# Designing an antibody Fv against a THUMP domain

The target is the THUMP domain of a probable tRNA sulfurtransferase from Thermococcus kodakarensis.

Target sequence: REATEVLTRVFGIVSLSPAMEVDAELEKINKTALKLFRKKKRELNLEKPKFRVTARRITKEFPLKSPEIQAKVGEYILENEESEVNLHEYDIEVGVELMEGKAYIFVDK

Starting Fv, numbered sequentially along each chain: VH: QVQLVQSGAEVKKPGASVKVSCKAFGYSFTNYFMHWVRQAPGQGLEWVGWIAPFDGDTNYAQKFQGRVTMTRDTSISTAYMELSRLRSDDTAVYYCARTLFVYTRFDIWGQGTMVTVSS VL: DIQMTQSPSSVSASVGDRVTIACRASESVLKYLNWYQQRPGKAPQLLIYAAKKLHSGVPSRFSGSGSGTDFTLTINSLQPEDFATYYCQQVFISPVTFGGGTKLEIK

The predicted pose of the binder on its target:
């Protein structure tokens, strides 16, 4: 599913970043987040980028809360791509926003 | 040589408060989450809650909401758990344990702090 | 909250035996299940995470299996140091919860 541009005022995103829309399912969120992470890692030409995950539930129907989503997505990336978690100093920030049964996944620097 | 070192045993009377410390060594204190778990004598493990040292955010098990306060001092890499209005059934060993993500494996545990509540 | 049920509560075994310990979640926790070993008077120590993955330094005689609601810890060829209490833990959803423990005793 191709990226849909996400407007910051609607989802509270500070920067303009292309986003991918998927159904709000953990497996789809994880796979999409990893795909976008790999793309950004290649663009930055880093072998072991530092990253963090942020999640926000715009609407609250998704069964996992923001900290749980952050943990699941972060762990999936760490286990499937050479990387390092750092909440303070990061090269890549993976964003996940949940709204009305959809997830909007994006990466930022 | 990653380790968590906790404060010594405490004996308290019902109605008092106790504050247990957990000092981190050998890793970036603010890059991990700190959980607290207790174990009554001869019993299993019970999750109390967590603190995020980087911003001080907390989450407590419903059972302890209103009686527990978790804080930290990042300048000395130390987390604290304070439990108030102690009762005899709060007698337990209290452990700190770290996680890399907030809800994942507890890979390093402190040695435990025995808190005894008796009249 | 997700209830974690371990069985048996205790088991007696001899050095060299194969032992299995069961853990059942009241609802699916997918693979987000950990196992801990606790020796008497000591803090718990991580053995297995993500249902099946051995923590660094854990001997290969320990293995984990299962997903969803039913999980098993297996110890092949028990050693003297394996006599301890074992706990499962789900970390799928808050609050994190532990099983009641299984005490492994020397026969």
């Amino acid at each position: 599913r191709e990226a849909t541009e996400v407007l910051t005022r609607v989802f509270g995103i500070v920067s303009l970043s292309p986003a991918m829309e998927v159904d709000a399912e953990l497996e789809k969120i994880n796979k999409t987040a990893l795909k976008l992470f790999r793309k950004k890692k290649r663009e930055l030409n880093l072998e072991k980028p530092k990253f963090r995950v942020t999640a926000r539930r715009i609407t609250k129907e998704f069964p996992l809360k923001s900290p749980e989503i952050q943990a699941k997505v972060g762990e999936y990336i760490l286990e499937n791509e050479e990387s390092e978690v750092n909440l303070h100093e990061y090269d890549i920030e993976v964003g996940v926003e949940l709204m009305e049964g959809k997830a909007y996944i994006f990466v930022d620097k | 040589q990653v380790q968590l070192v906790q404060s010594g045993a405490e004996v308290k009377k019902p109605g008092a408060s106790v504050k247990v410390s957990c000092k981190a060594f050998g890793y970036s204190f603010t890059n991990y989450f700190m959980h607290w778990v207790r174990q009554a004598p001869g019993q299993g493990l019970e999750w109390v809650g967590w603190i995020a040292p980087f911003d001080g955010d907390t989450n407590y098990a419903q059972k302890f909401q209103g009686r527990v306060t978790m804080t930290r001092d990042t300048s000395i890499s130390t987390a604290y758990m304070e439990l108030s209005r102690l009762r005899s059934d709060d007698t337990a060993v209290y452990y700190c344990a770290r996680t890399l993500f907030v809800y994942t494996r507890f890979d390093i545990w402190g040695q435990g702090t025995m808190v005894t509540v008796s009249s | 909250d997700i209830q974690m049920t371990q069985s048996p509560s205790s088991v007696s075994a001899s050095v060299g035996d194969r032992v299995t310990i069961a853990c059942r979640a009241s609802e699916s926790v997918l693979k987000y299940l950990n196992w801990y070993q606790q020796r008497p008077g000591k803090a718990p120590q991580l053995l297995i995470y993500a249902a099946k993955k051995l923590h660094s330094g854990v001997p290969s005689r320990f293995s984990g299996s299962g997903s969803g609601t039913d999980f098993t810890l297996t110890i092949n060829s028990l050693q003297p140091e394996d006599f301890a209490t074992y706990y499962c833990q789900q970390v799928f959803i808050s609050p994190v919860t532990f099983g009641g423990g299984t005490k492994l005793e020397i026969k």

All structures and binding changes described here are computed predictions, not experimental observations.

Trial 1. H:N31V — predicted call: no real difference. (H: and L: mark the binder's heavy and light chains; unprefixed residues are the target's.) In CDR-H1, H:Asn31 hydrogen-bonds to the backbone of Val85 and Leu87 and rests against Asn86. Valine's side chain cannot form those bonds and only grazes this target loop, a loss that costs surprisingly little. The starting Fv remains the parent sequence, which changes only when a trial improves on it.

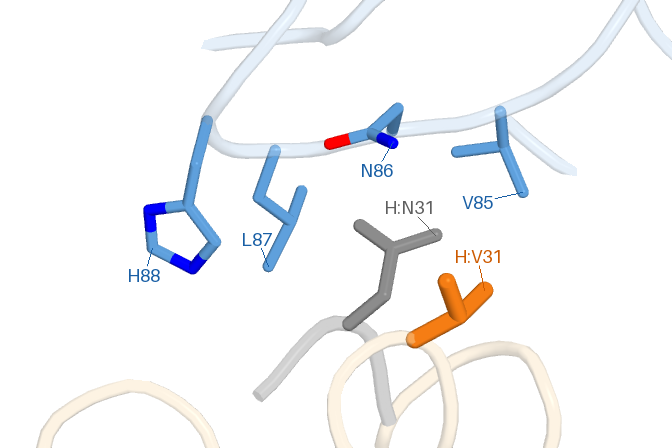
H:N31V beside Val85, Asn86, Leu87 and His88, with the old side chain gray, the new one orange and target residues blue. These views use one predicted model apiece and draw its polar contacts as dashes; the text follows the consensus of the predictions, so the two can differ.

Trial 2. In this binder, H:N31I does not appreciably alter predicted binding. Isoleucine also gives up the backbone bonds, and neighboring H:Thr30 loses its packing and one hydrogen bond with His88. The asparagine's polar contacts appear dispensable.

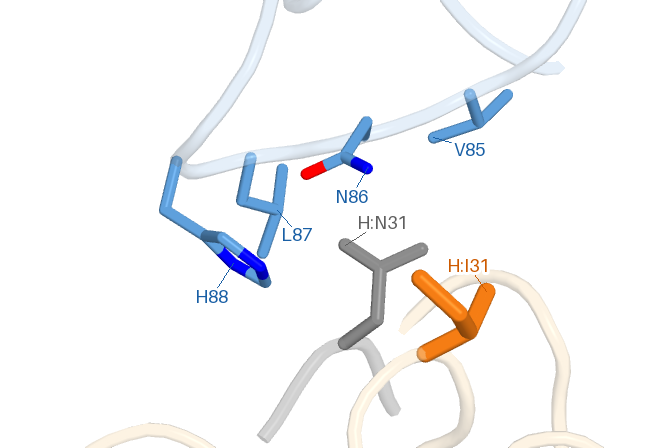
H:N31I next to the target loop from Val85 to His88.

Trial 3. Following H:Y103F, predicted binding to the target is reduced. H:Tyr103, in CDR-H3, lies against Pro67 and Glu68 on a target helix, while phenylalanine keeps only Glu68. The missing hydroxyl may help position the ring or suit the polar surroundings of the glutamate.

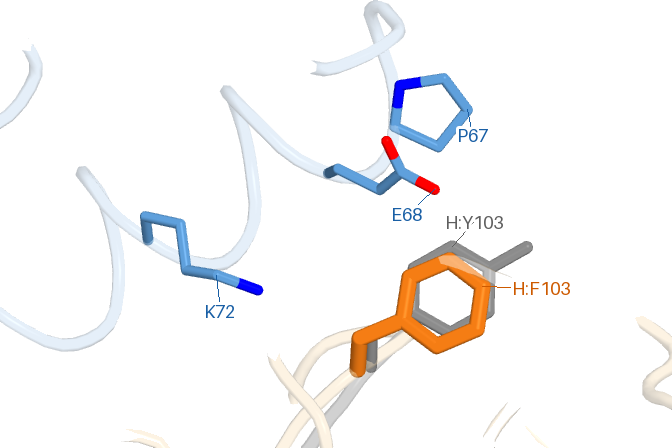
H:Y103F with Pro67, Glu68 and Lys72.

Trial 4. L:F92Y — predicted call: about the same. Either ring at this CDR-L3 position sits against Leu64 and Lys72, and the backbone keeps its hydrogen bond to Lys72. The added hydroxyl seems to fit without finding a partner.

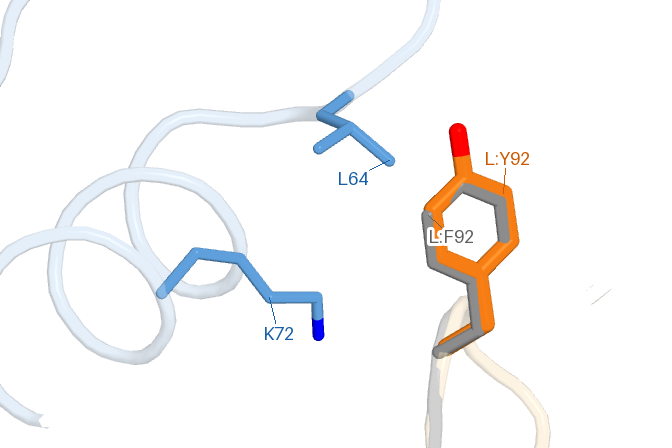
L:F92Y beside Leu64 and Lys72.

Trial 5. In this binder, H:F33W + H:V102L is predicted to reduce binding. H:Phe33 in CDR-H1 has no stable contact with the target, whereas tryptophan reaches Leu87. In CDR-H3, leucine touches Pro67 as valine did, but H:Tyr103 loses its hold on that proline. Extra bulk may displace neighbors, though either substitution could be responsible.

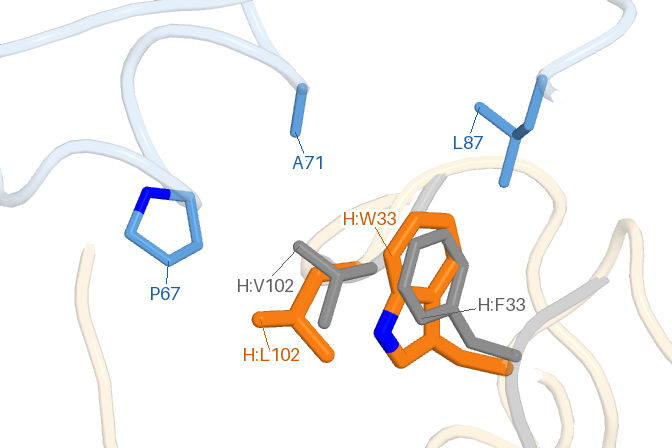
H:F33W + H:V102L with Pro67, Ala71 and Leu87.

Trial 6. Following H:R105N + L:V91S, computed binding is reduced. H:Arg105 in CDR-H3 forms a salt bridge with Glu75, which the shorter, neutral asparagine hardly reaches. In CDR-L3, serine preserves valine's backbone bond to Lys72. The lost charge is a plausible cause, but its effect cannot be separated from the light-chain change.

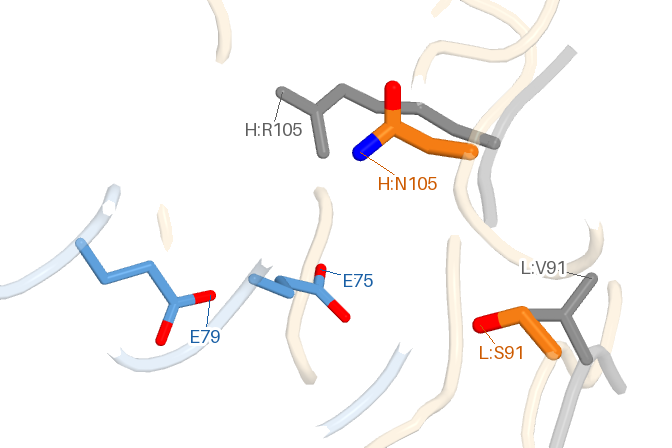
H:R105N + L:V91S with Glu75 and Glu79.

Trial 7. L:F92L — predicted call: worse. Leucine retains the Leu64 contact and the backbone bond to Lys72, but no longer lies against that lysine. Since tyrosine is tolerated here, a broad aromatic face probably suits lysine's long side chain better than a branched aliphatic group does.

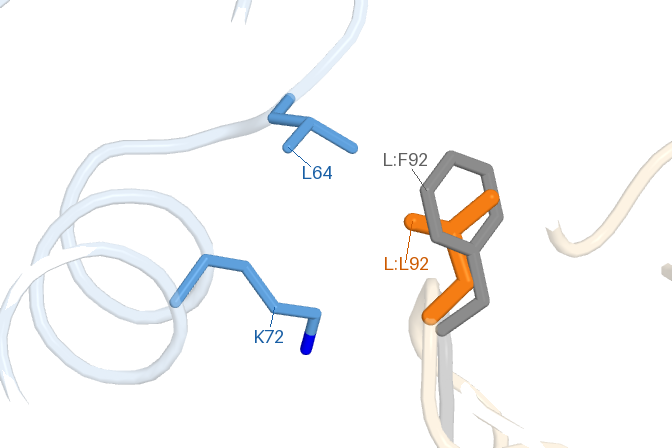
L:F92L beside Leu64 and Lys72.

Trial 8. In this binder, H:F33Y boosts predicted binding. Neither ring touches the target consistently, and the only contact change is a lost salt bridge between L:Lys31 and Glu79, so the contacts do not explain the gain. H:F33Y joins the parent sequence.

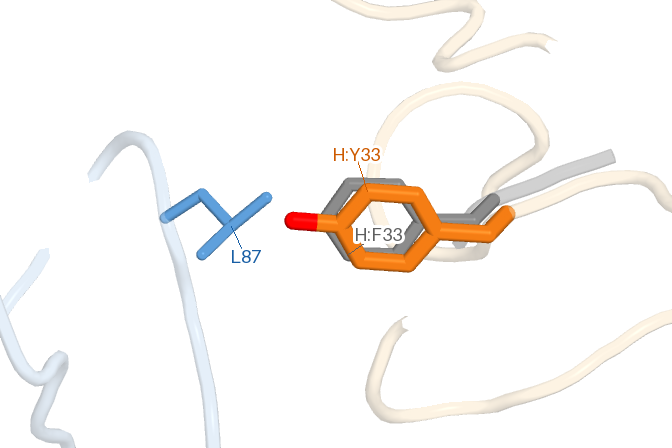
H:F33Y shown with Leu87.

Trial 9. Following H:F101L + L:I93K, predicted binding is enhanced. In CDR-H3, H:Phe101 covers Ala71, Gly74, Glu75, Leu78 and Val85, and leucine keeps all but Leu78. In CDR-L3, lysine retains isoleucine's contact with Leu64 and adds Glu68, where positive charge may be welcome even without a salt bridge. Elsewhere, H:Tyr33 meets Leu87 and L:Lys31 regains Glu79. Neither substitution can be credited alone, and both are carried forward.

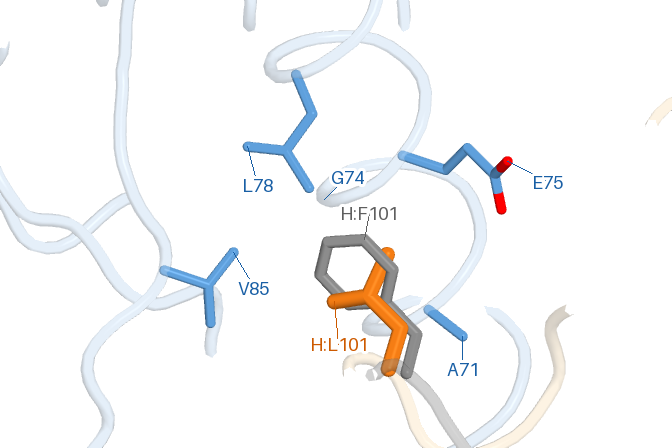
H:F101L among Ala71, Gly74, Glu75, Leu78 and Val85.

Trial 10. L:K93H + L:S94H — predicted call: worse. L:His93 gains a hydrogen bond to Glu68 but leaves Leu64, while L:His94 keeps serine's backbone bond to Glu68. L:Val91 loses its bond to Lys72, and both H:Tyr33 and H:Phe54 slip off Leu87. One new hydrogen bond apparently cannot repay these losses.

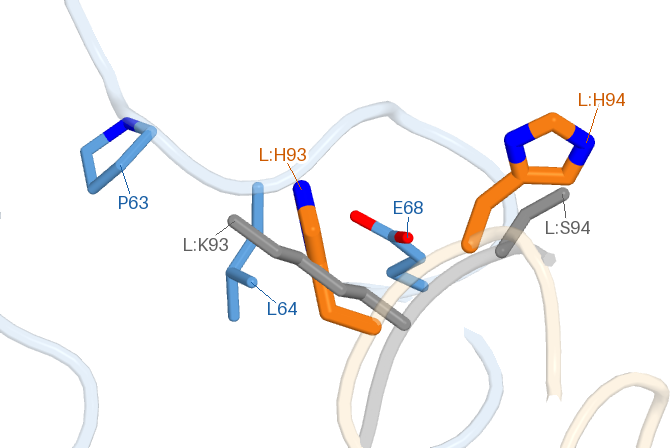
L:K93H + L:S94H with Pro63, Leu64 and Glu68.

Trial 11. In this binder, L:Y32E reduces modelled binding. L:Tyr32 in CDR-L1 leans on Lys72. Glutamate still touches the lysine but forms no salt bridge, and adjacent L:Lys31 loses its bridge to Glu79. Trading a ring for an unpaired charge is the likely cost.

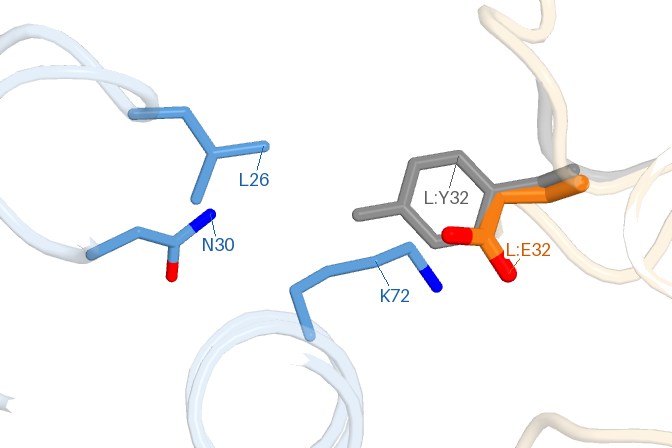
L:Y32E with Leu26, Asn30 and Lys72.

Trial 12. Following H:T104H + L:Y32E, predicted binding is essentially unaltered. In the parent sequence, H:Thr104 of CDR-H3 only brushes Glu75, whereas histidine presses against it and forms a hydrogen bond. L:Glu32 now makes a salt bridge with Lys72. Comparison with trial 11 suggests that the histidine offsets the glutamate's penalty, but the pair is not kept.

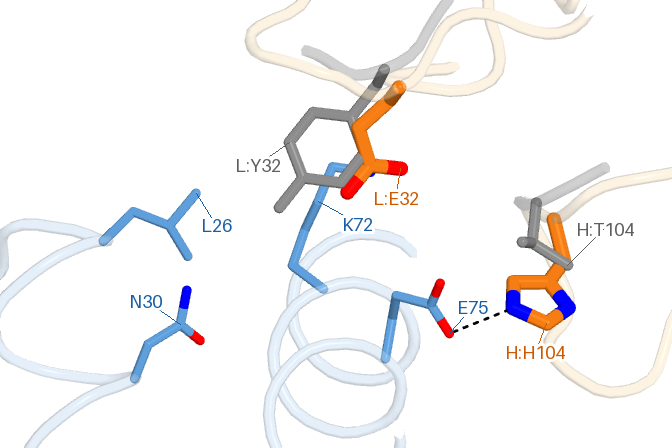
H:T104H + L:Y32E with Leu26, Asn30, Lys72 and Glu75.

Trial 13. L:K31R — predicted call: no real difference. Arginine takes over lysine's salt bridge from CDR-L1 to Glu79, and no other contact changes. Either long, positive side chain seems to serve.

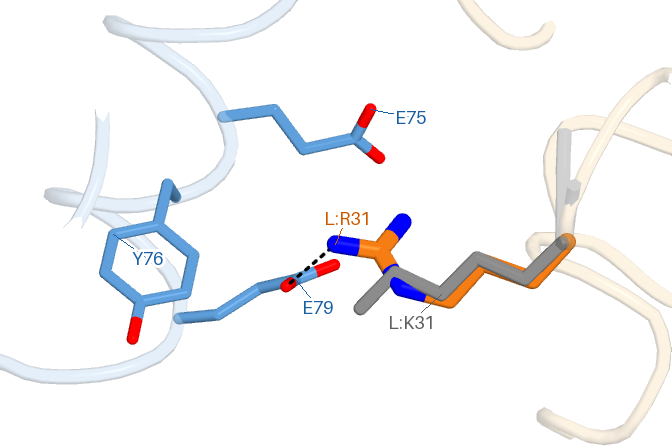
L:K31R near Glu75, Tyr76 and Glu79.

Trial 14. In this binder, H:T30N + H:N31L sharply reduces predicted binding. H:Thr30 holds His88 through packing and through backbone and side-chain hydrogen bonds, while H:Asn31 bonds to the same loop. Both replacements merely skim it, and other heavy-chain contacts with Val85 and Leu87 disappear. Earlier tolerance at H:31 casts suspicion on H:T30N, but neither substitution is tested alone.

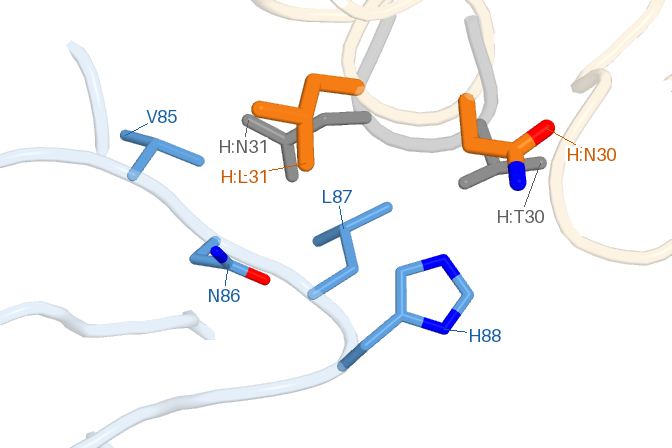
H:T30N + H:N31L along the loop from Val85 to His88.

Trial 15. Following L:K93H + L:S94V, computed binding is reduced. Histidine again exchanges Leu64 for a hydrogen bond to Glu68. Valine keeps the backbone bond and adds packing against Lys65 and Glu68, while H:Phe54 loses Leu87. L:K93H is shared with trial 10, which makes it the likelier culprit without proving it.

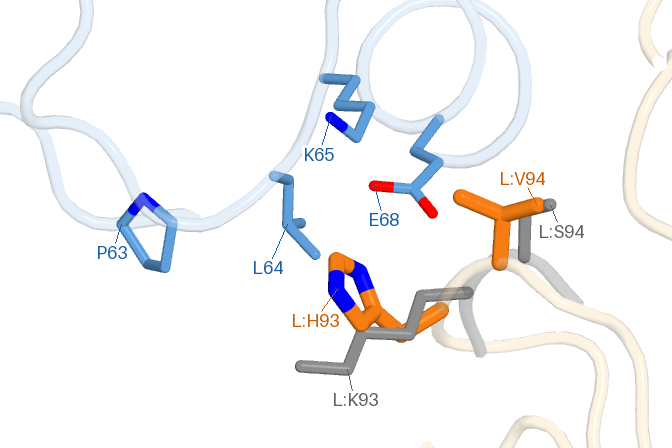
L:K93H + L:S94V with Pro63, Leu64, Lys65 and Glu68.

Trial 16. H:N31D + H:R105K — predicted call: about the same. Aspartate lacks asparagine's hydrogen-bond donor and bonds to Asn86 instead of the Val85 and Leu87 backbone. Lysine makes no lasting contact, so arginine's salt bridge to Glu75 is gone. That bridge may matter less than trial 6 suggests.

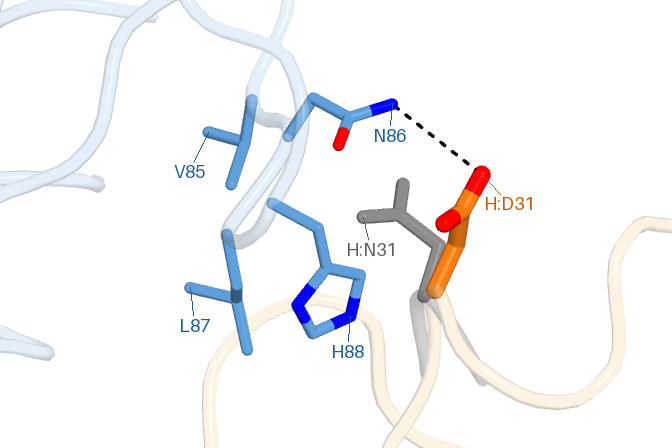
H:N31D beside Val85, Asn86, Leu87 and His88.

Trial 17. In this binder, H:F54L + H:Y103F is expected to reduce binding. Leucine in CDR-H2 still touches Leu87 and His88, and H:Phe103 still touches Pro67 and Glu68. The losses fall elsewhere, in heavy-chain contacts with Glu75, Val85 and His88. H:Y103F was already unfavorable alone, so the effect of H:F54L remains unclear.

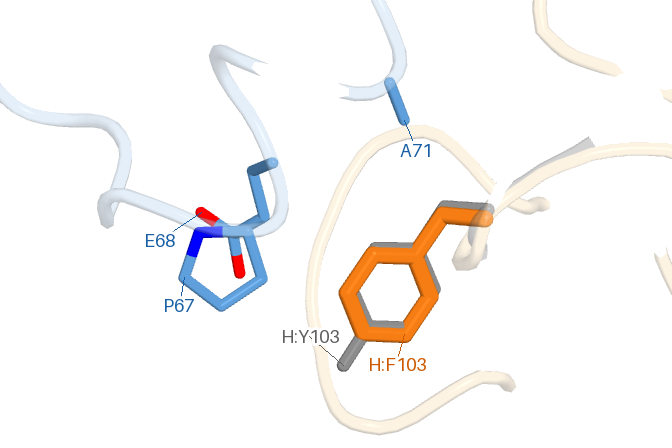
H:Y103F with Pro67, Glu68 and Ala71.

Trial 18. Following H:V102P, predicted binding to the target is enhanced. Valine touches only Pro67, whereas proline also meets Gln70 and Ala71. H:Tyr33 gains a hydrogen bond to Gln70 and H:Trp50 reaches Pro67, although H:Arg105 loses its salt bridge. Proline's compact ring may fit the helix closely while restraining CDR-H3 in a suitable shape. It enters the parent sequence.

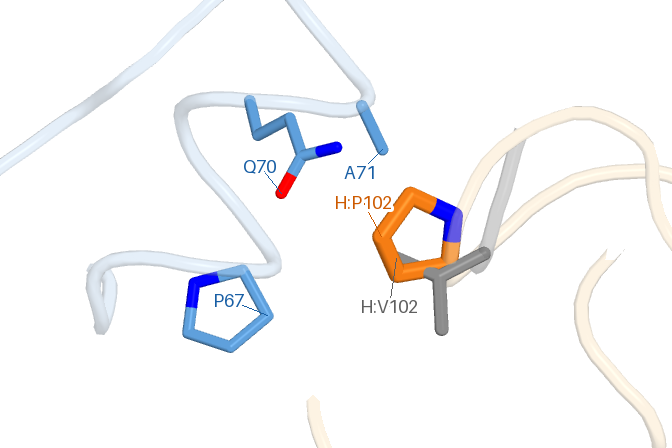
H:V102P beside Pro67, Gln70 and Ala71.

Trial 19. H:N31I — predicted call: no real difference. Isoleucine again forfeits the bonds to Val85 and Leu87, and this time H:Thr30 lets go of His88 as well. New polar contacts may compensate, with H:Thr104 and H:Arg105 engaging Glu75 and L:Ser94 adding a bond to Glu68. The parent sequence stands.

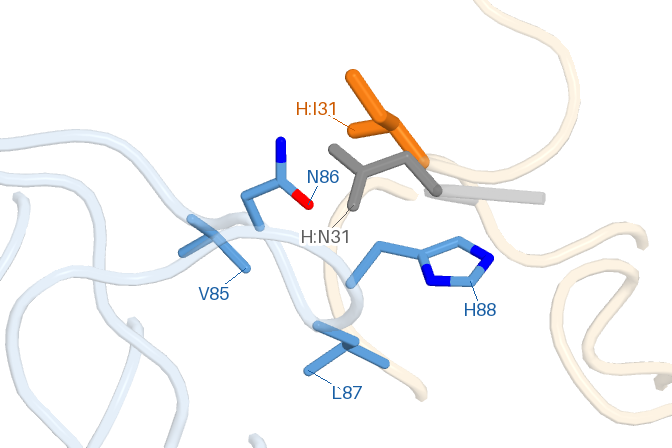
H:N31I with Val85, Asn86, Leu87 and His88.

The best design carries H:F33Y + H:F101L + H:V102P + L:I93K. It is predicted to bind far better than the starting Fv, and its interface is modelled with confidence.

Final sequence: VH: QVQLVQSGAEVKKPGASVKVSCKAFGYSFTNYYMHWVRQAPGQGLEWVGWIAPFDGDTNYAQKFQGRVTMTRDTSISTAYMELSRLRSDDTAVYYCARTLLPYTRFDIWGQGTMVTVSS VL: DIQMTQSPSSVSASVGDRVTIACRASESVLKYLNWYQQRPGKAPQLLIYAAKKLHSGVPSRFSGSGSGTDFTLTINSLQPEDFATYYCQQVFKSPVTFGGGTKLEIK

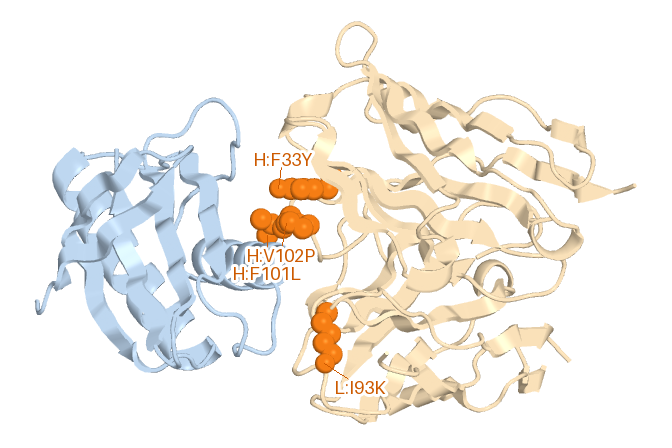
The final complex, with the target pale blue, the binder pale orange and side chains that differ from the start as orange spheres.

The predictions favor a binder that fits CDR-H3 closely against the target helix: leucine at H:101 over Ala71, Gly74 and Glu75, proline at H:102 against Pro67, Gln70 and Ala71, and tyrosine at H:103 on Pro67 and Glu68. Tyrosine at H:33 spans Gln70 and Leu87. H:Thr30 and H:Asn31 hold the nearby loop, though H:31 accepts valine or isoleucine.

On the light chain, they favor aromatic rings at L:32 and L:92 around Lys72, and lysine at L:93 near Glu68, whose benefit appears only in combination with H:F101L. Positive side chains at L:31 and L:53 pair with Glu79, while the backbone of CDR-L3 bonds to Glu68 and Lys72.

The predictions argue against removing the hydroxyl at H:103, putting leucine at L:92 or introducing glutamate alone at L:32. Among paired substitutions, they disfavor enlarging H:33 and H:102 together, H:R105N + L:V91S, both pairs containing L:K93H and, most strongly, H:T30N + H:N31L.